Edits to a minibinder against a general stress protein from Mesonia

The starting design is an 87-residue minibinder that lays its fourth strand alongside the C-terminal segment of the target, a general stress protein from Mesonia. All structures and binding effects described here are computed, and none has been measured.

Target sequence, possibly one domain of the protein: MSTVNKNDQEALEKLKNLTNSIETCMMLTGLDKRPIHANPMTQKKIDEEGNIWFLSPGDSEHNKNITQSRNTQLIYNDTQANTFVSVYGKTKIVLDDTILKDLYTSISDNWFNGVDDPNLTALKFTPTKAYYWDTKTNKFISFLKIAKGSITGEKQDIGKKGHLDL

Starting binder: DKELEKAFKKAVEKLKKGIGIQVQPRVKLGGEIVALSLLFLLSDDGKSLDVSIRMIPSESFKQNPELLKESYKKIYKEIEKARKALQ

In silico complex, binder last:
Amino acid sequence: MSTVNKNDQEALEKLKNLTNSIETCMMLTGLDKRPIHANPMTQKKIDEEGNIWFLSPGDSEHNKNITQSRNTQLIYNDTQANTFVSVYGKTKIVLDDTILKDLYTSISDNWFNGVDDPNLTALKFTPTKAYYWDTKTNKFISFLKIAKGSITGEKQDIGKKGHLDL
Amino acid sequence: DKELEKAFKKAVEKLKKGIGIQVQPRVKLGGEIVALSLLFLLSDDGKSLDVSIRMIPSESFKQNPELLKESYKKIYKEIEKARKALQ
């Protein structure tokens, strides 16, 4: 179910265009920790709802940080093009076979032992706030602000799950 | 299987501390060693537990629906034990 309105759709399209021109970001996780954890990540796709998808090792420090707190900052930086984008949002770890197969390409073989590697996970990053560097004004300009409710949406059946009341 | 029980024991220890965890044990199911990926997440209020399961069996294992059913039944039994341990 889509909760994206027209203004949000235009902002997400701008985000898609800016980040696709760069593809690789620094992903910041553990935002309450010192130092904040930062690692490079290359996006695999941006879906129609504006989520940015990555493949990620399940035993990575950033995956561990995400299990404790979903809060994530992505920094896209292209000094040649003078393009700088900062995106805040929330990340979810996804183990769904269909999604993993959709994201997996031959380049992924450099990092994983095929799509059936048990260490393979997907990360779904849902943006809520974004800024870009405007070279005409020398300012970071807010161009995306999505209400928290629209990113929390309905729980989707992602892979095989057990949900238990405690 | 000892490895499945060990993986769940490790997860319960982390969950009692309020810490989500992913474990990737190799367990004996249906007569063969199967790689699992298990993700354990607590709700923000601590009142519910989500477990995501990825099973990576051989092709012949995958083609046997009875083995799949029994394998998931074993995993769900361990999930229920974990729920009780967290209460």

Binder residues Lys47, Leu49, Val51 and Ile53 pair backbone to backbone with the target's Leu166, Leu164, Gly162 and Lys160, and the binder's third helix covers this segment. Binder Arg54 forms salt bridges with the target's Asp97 and Asp116. Other binder residues reach the target's loop around Pro118 and its helix at Thr67 and Gln68.

With Ile19→Leu/Tyr76→Trp, the binder is predicted to hold the target more firmly. Leu19, in a loop, rests on the target's Gln68 as isoleucine did. In the third helix, Tyr76 only grazed the target's Lys160, whereas Trp76 hydrogen-bonds to the target's Gly159 backbone and lies across its Gly159, Lys161, Gly162 and Leu164. Glycines leave the backbone exposed, which plausibly suits a broad, flat ring, although the two edits are not tested apart. This mutant becomes the running best.

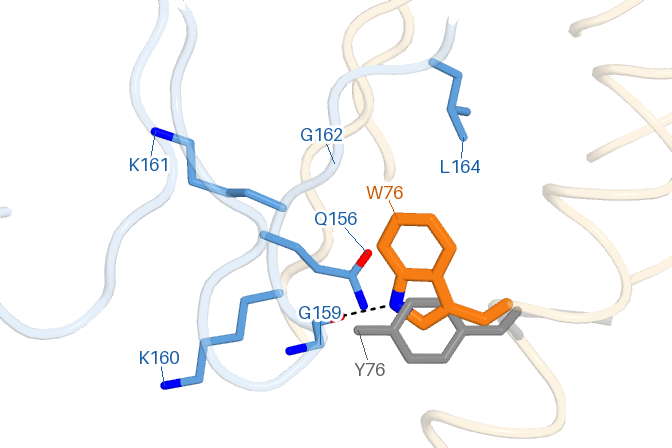
Tyr76→Trp beside target Gly159, Lys160, Lys161, Gly162 and Leu164, with the old side chain gray, the new one orange and the target's residues blue. Throughout, dashed lines are the polar contacts of just the one model drawn; the description keeps to bonds found in a majority of the models.

As a result of Leu19→Lys, predicted affinity rises. Lys19 keeps the contact with the target's Gln68 and adds a hydrogen bond to it through the binder's backbone. Lysine's long chain can still pack while its charged tip faces water, which may suit this polar patch. The edit is carried forward.

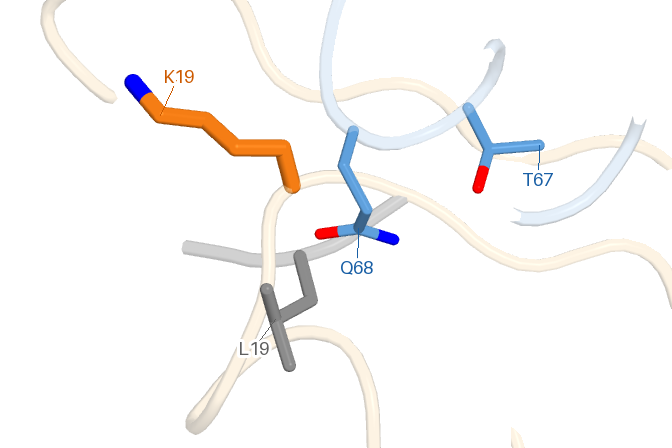
Leu19→Lys beside target Thr67 and Gln68.

As a variant of the running best, Gln22→Leu/Ser52→Gln/Lys62→Arg is predicted to bind about equally well. Leu22, in the first strand, stays against the target's Gly58. Gln52, in the fourth, reaches farther than serine and hydrogen-bonds to the backbone of target Ile93 and Leu95. Arg62, in the second helix, forms a salt bridge with target Asp116. However, binder Arg54 loses its own bridge to Asp116 and binder Gln24 leaves target Asn119, so gains and losses may cancel. The edits are not kept.

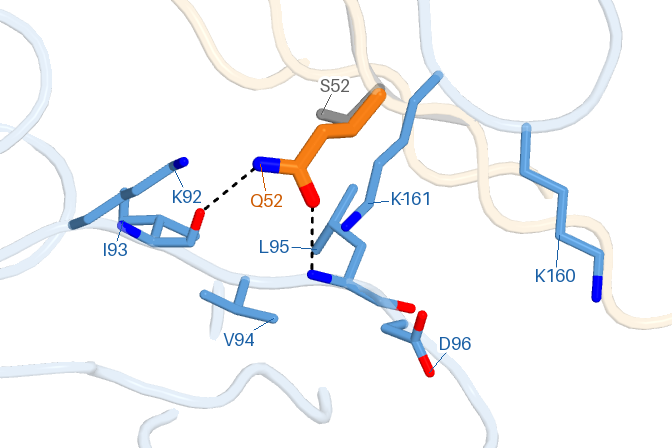
Ser52→Gln near target Ile93, Leu95, Lys160 and Lys161.

For Phe8→Ala, the prediction is essentially no effect on binding. Position 8 lies in the first helix and makes no lasting contact with the target as either residue, which probably explains the tolerance. The running best stands.

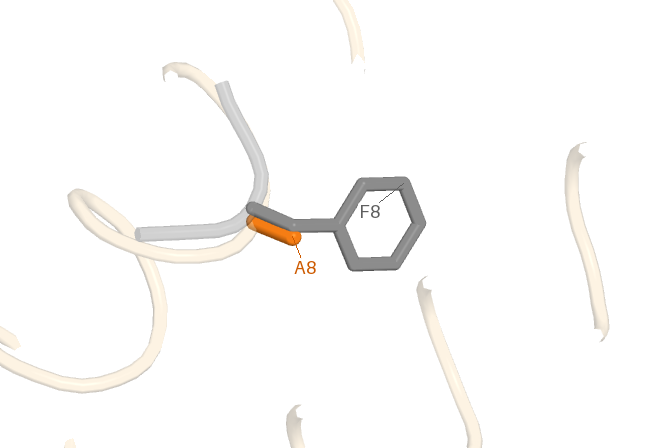
Phe8→Ala, with no target residue close enough to be drawn.

Gln24→Ile/Leu36→Thr/Arg54→Asn greatly weakens predicted binding. Ile24, in a loop, trades a hydrogen bond with target Asn119 for contact with Pro118, and Thr36, in the third strand, loses a marginal contact. Arg54 had laid its chain against the target's Leu95 and Leu100, bridged its Asp97 and Asp116, and bonded to the backbone of its Val115 and Asp117. Asparagine is too short to do this and has no charge. That loss is the likeliest cause, though it is not isolated, and the mutant is dropped.

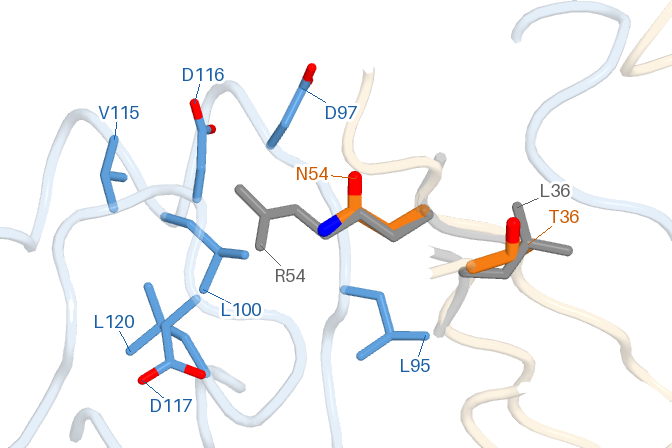
Arg54→Asn and Leu36→Thr, with target Leu95, Asp97, Leu100, Val115, Asp116 and Asp117.

With Gln22→Lys/Ser48→Val/Ile53→Met, the modelled complex seems far more loosely bound. Before the edits, Gln22 touched target Gly58, while Ser48 and Ile53, in the pairing strand, touched target His163 and Lys160. The mutant cannot be placed reliably on the target, so there are no new contacts to explain the result. It is discarded.

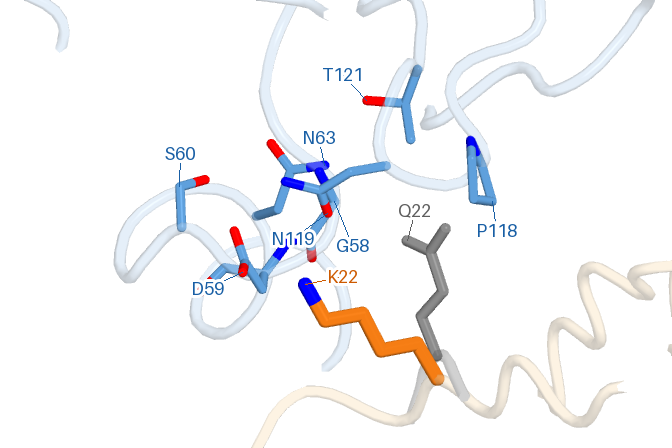
Gln22→Lys, laid onto the earlier design's pose, near target Gly58, Asn63, Pro118 and Thr121.

With Phe8→Ala/Ser37→Arg, the binder is expected to hold the target about as firmly as before. Ala8 again stays clear of the interface. In the third strand, Arg37 fills space that serine left open, contacting the target's Gly58, Leu95 and Thr121 and hydrogen-bonding to its Asn119 and Pro118 backbone. Binder Gln24 loses Asn119 and binder Gly20 loses a bond to target Thr67, so the arginine may largely substitute for existing interactions. Neither edit is kept.

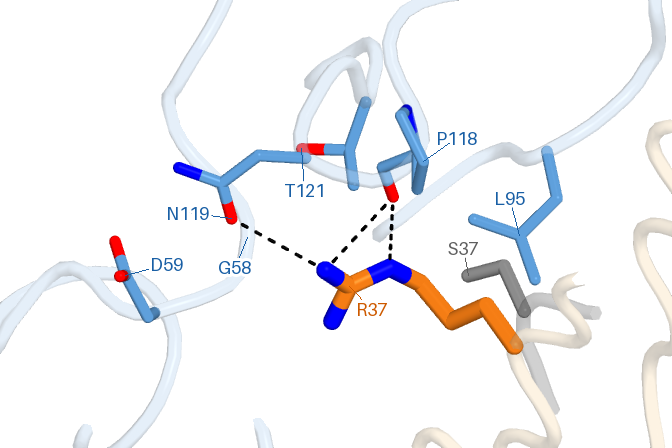
Ser37→Arg among target Gly58, Leu95, Pro118, Asn119 and Thr121.

As a result of Ile79→Val, predicted affinity is neither gained nor lost. Both side chains reach the target's Leu164 from the third helix, so the smaller one appears sufficient, even though binder Trp76 slips off that leucine. Ile79 stays.

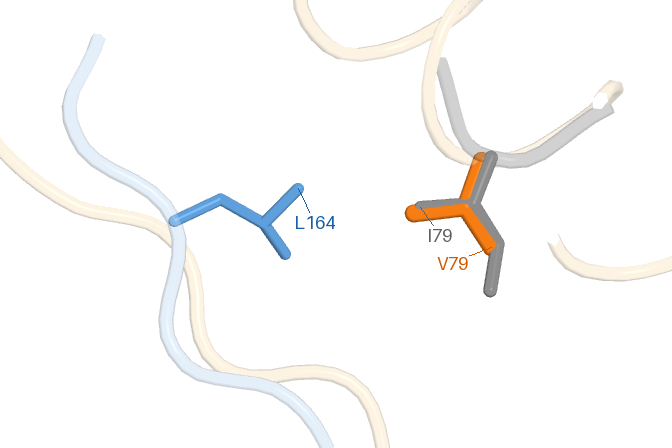
Ile79→Val beside target Leu164.

As a variant of the running best, Ser48→Gly/Ile56→Val/Lys69→Ala is a weaker predicted binder. Gly48 gives up most of serine's contact with target His163. Val56, in a loop, still meets target Asp116 and Pro118, and position 69, in the third helix, has no stable target contact either way. Binder Lys19 also loses its bond to target Gln68. Glycine may loosen the pairing strand, but this mutant cannot establish that, and it is dropped.

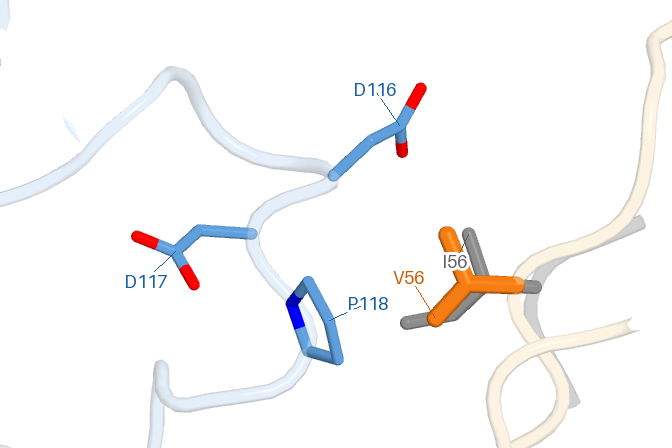
Ile56→Val, one of this mutant's edits, beside target Asp116, Asp117 and Pro118.

For Ile56→Val alone, the prediction is no appreciable change in binding. Valine keeps isoleucine's contacts with target Asp116 and Pro118, while the salt bridge to Asp116 passes from binder Arg54 to Lys62. The preceding loss therefore more likely involves Gly48 or Ala69. The running best is unchanged.

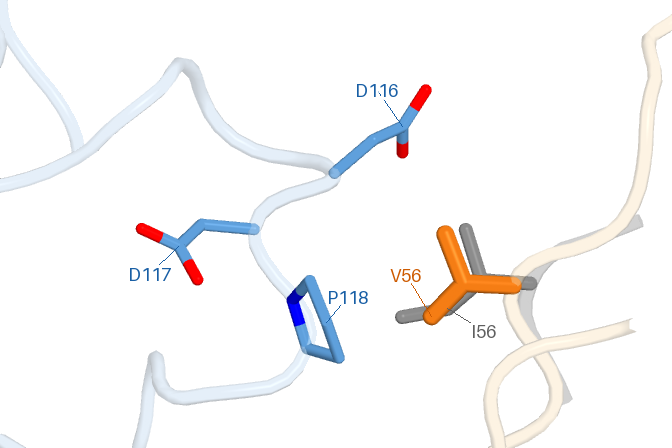
Ile56→Val on its own, beside target Asp116, Asp117 and Pro118.

Lys62→Arg leaves predicted binding about the same. Arginine turns lysine's glancing contact with target Asp116 into a salt bridge. Such a pair may earn little when both partners are already well hydrated, and the edit is not kept.

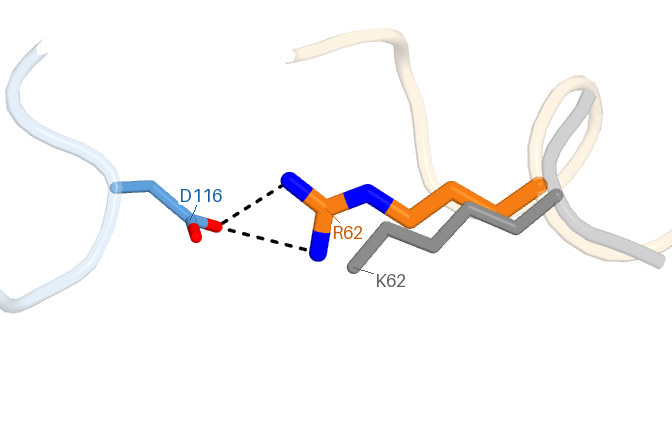
Lys62→Arg beside target Asp116.

With Gln22→Met/Ile56→Leu, the modelled complex seems just as tightly bound. Met22 extends beyond the target's Gly58 to its Leu95 and Thr121, and Leu56 keeps the contacts with target Asp116 and Pro118. Both sites appear to accept these nonpolar chains without rewarding them, and the running best stands.

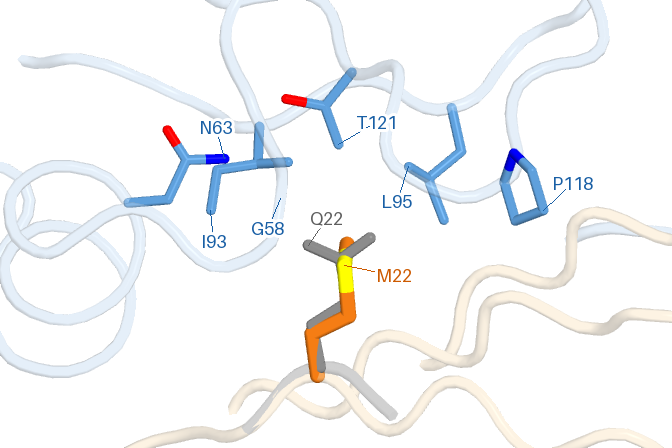
Gln22→Met near target Gly58, Leu95 and Thr121.

With Gln22→Leu alone, the binder is predicted to hold the target about as firmly. Leucine sits on target Gly58 as glutamine did. Binder Gly20 gains a backbone pairing with target Thr67 and binder Ser37 meets target Leu95, while binder Gln24 moves from the target's Asn119 to its Pro118 backbone. The rearrangement appears to be an even trade and is not adopted here.

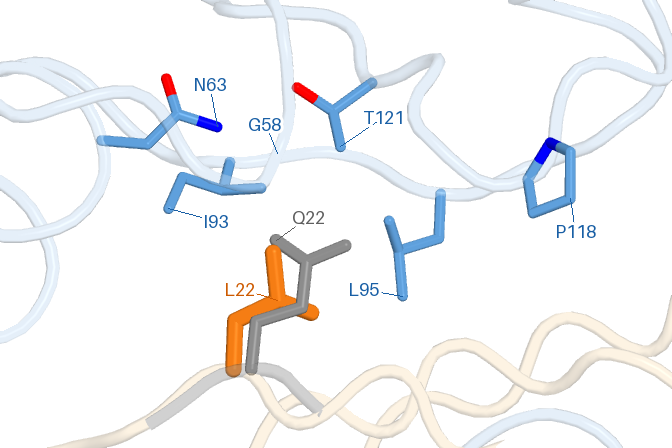
Gln22→Leu near target Gly58, Ile93, Leu95 and Thr121.

As a result of Val51→Ser/Ile53→Ser, much predicted affinity is lost. These positions paired with the target's Gly162 and Lys160, and the mutant has no dependable binding arrangement. Serine can make the same backbone bonds, but it favors strands less and buries less surface than valine or isoleucine, which may undermine the pairing. The mutant is discarded.

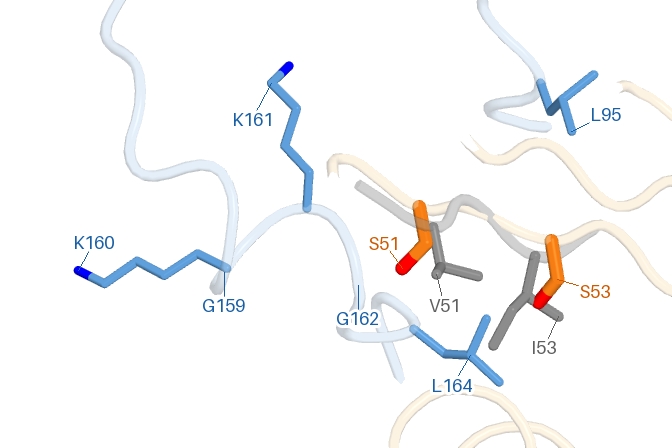
Val51→Ser/Ile53→Ser near target Lys160, Lys161, Gly162 and Leu164.

As a variant of the running best, Arg83→Asn is an equally effective binder in the prediction. In the third helix, Asn83 loses arginine's contact with target Leu166 but still touches the target's Leu164 and bonds to its Asp165 backbone. Length and charge seem dispensable here. Arg83 stays.

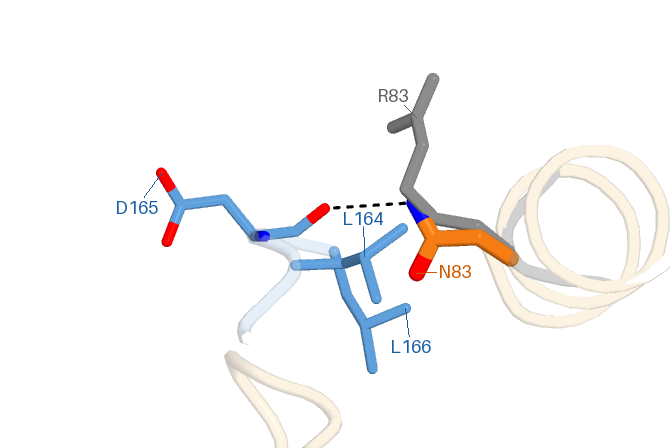
Arg83→Asn beside target Leu164, Asp165 and Leu166.

For Leu49→Ala/Ile53→Phe/Leu86→Lys, the prediction is sharply reduced binding. Ala49 and Phe53 keep their backbone bonds to target Leu164 and Lys160, but Ala49 and Lys86, the latter in the third helix, both lose contact with target Leu166. Binder Trp76 also loses its bond to target Gly159. Removing the leucines around Leu166 and crowding the strand with phenylalanine could each contribute. Backbone pairing alone seems insufficient, and the mutant is dropped.

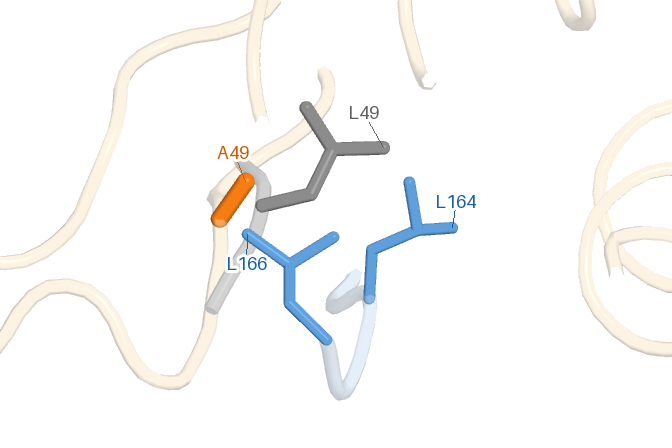
Leu49→Ala beside target Leu164 and Leu166.

Gln22→Leu/Ala35→Pro/Ile56→Val strengthens predicted binding. Leu22 stays on target Gly58, again accompanied by the pairing of binder Gly20 with target Thr67. Pro35, in the third strand, takes alanine's place against target Pro118, while Val56 now touches only target Asp116. Proline may offer a snugger, more rigid surface, although the contacts do not clearly explain the gain. Since Leu22 and Val56 are each neutral alone, either Pro35 or the combination is probably responsible. All three edits enter the running best.

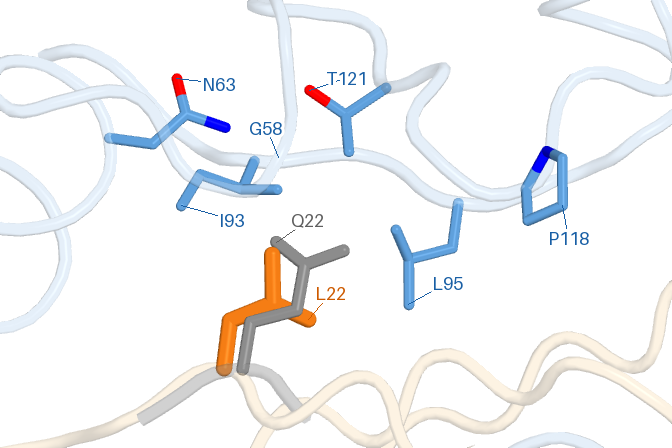
Gln22→Leu, one of this mutant's edits, near target Gly58, Leu95, Pro118 and Thr121.

With Leu49→Phe/Arg54→Met, the modelled complex seems much more loosely bound, and no trustworthy placement emerges. Leu49 had nested against the target's Leu164 and Leu166, where phenylalanine may fit poorly. Methionine could mimic the nonpolar stem of Arg54, but not its salt bridge to target Asp97 or its bonds to the backbone of target Val115, Asp117 and Leu120. Either edit could be responsible, and neither is kept.

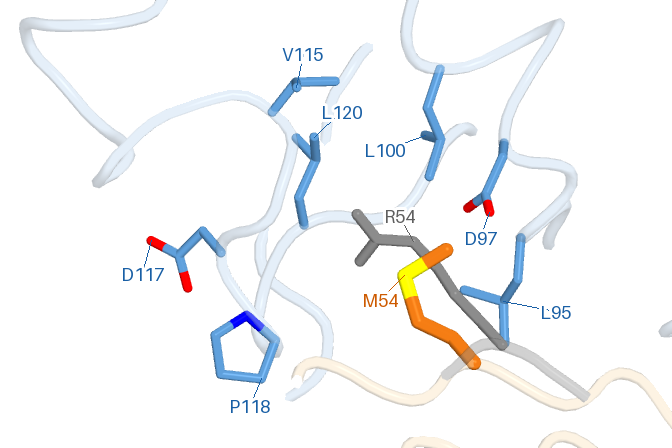
Arg54→Met among target Leu95, Asp97, Leu100, Val115, Asp117 and Leu120.

The best design overall carries Ile19→Lys/Gln22→Leu/Ala35→Pro/Ile56→Val/Tyr76→Trp. Its interface is modelled with confidence, and its predicted binding is far better than that of the starting design.

Final binder: DKELEKAFKKAVEKLKKGKGILVQPRVKLGGEIVPLSLLFLLSDDGKSLDVSIRMVPSESFKQNPELLKESYKKIWKEIEKARKALQ

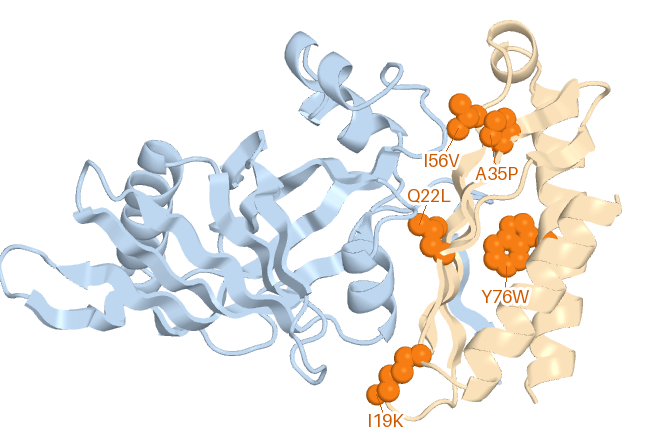
The whole final complex, with the target pale blue, the binder pale orange and the side chains that differ from the start as orange spheres.

The predictions favor a binder that pairs a strand with the target's Lys160 to Leu166 and supports it with well-fitted nonpolar side chains: Leu49, Val51 and Ile53 in the strand, and Trp76 and Leu86 in the helix above. They also favor Arg54, whose long stem and charged tip match the leucines, aspartate and backbone carbonyls around target Asp97. At the edges, they favor Lys19 against target Gln68, and Pro35 against target Pro118 in company with Leu22 and Val56. Binder positions 8, 62, 79 and 83 tolerate the replacements tried, and extra contacts from positions 37, 52 and 62 bring no evident benefit. The changes to avoid are removing Arg54 and reshaping the pairing strand at positions 48, 49, 51 or 53. Every mutant that does so is predicted to bind more weakly, though each also carries another edit.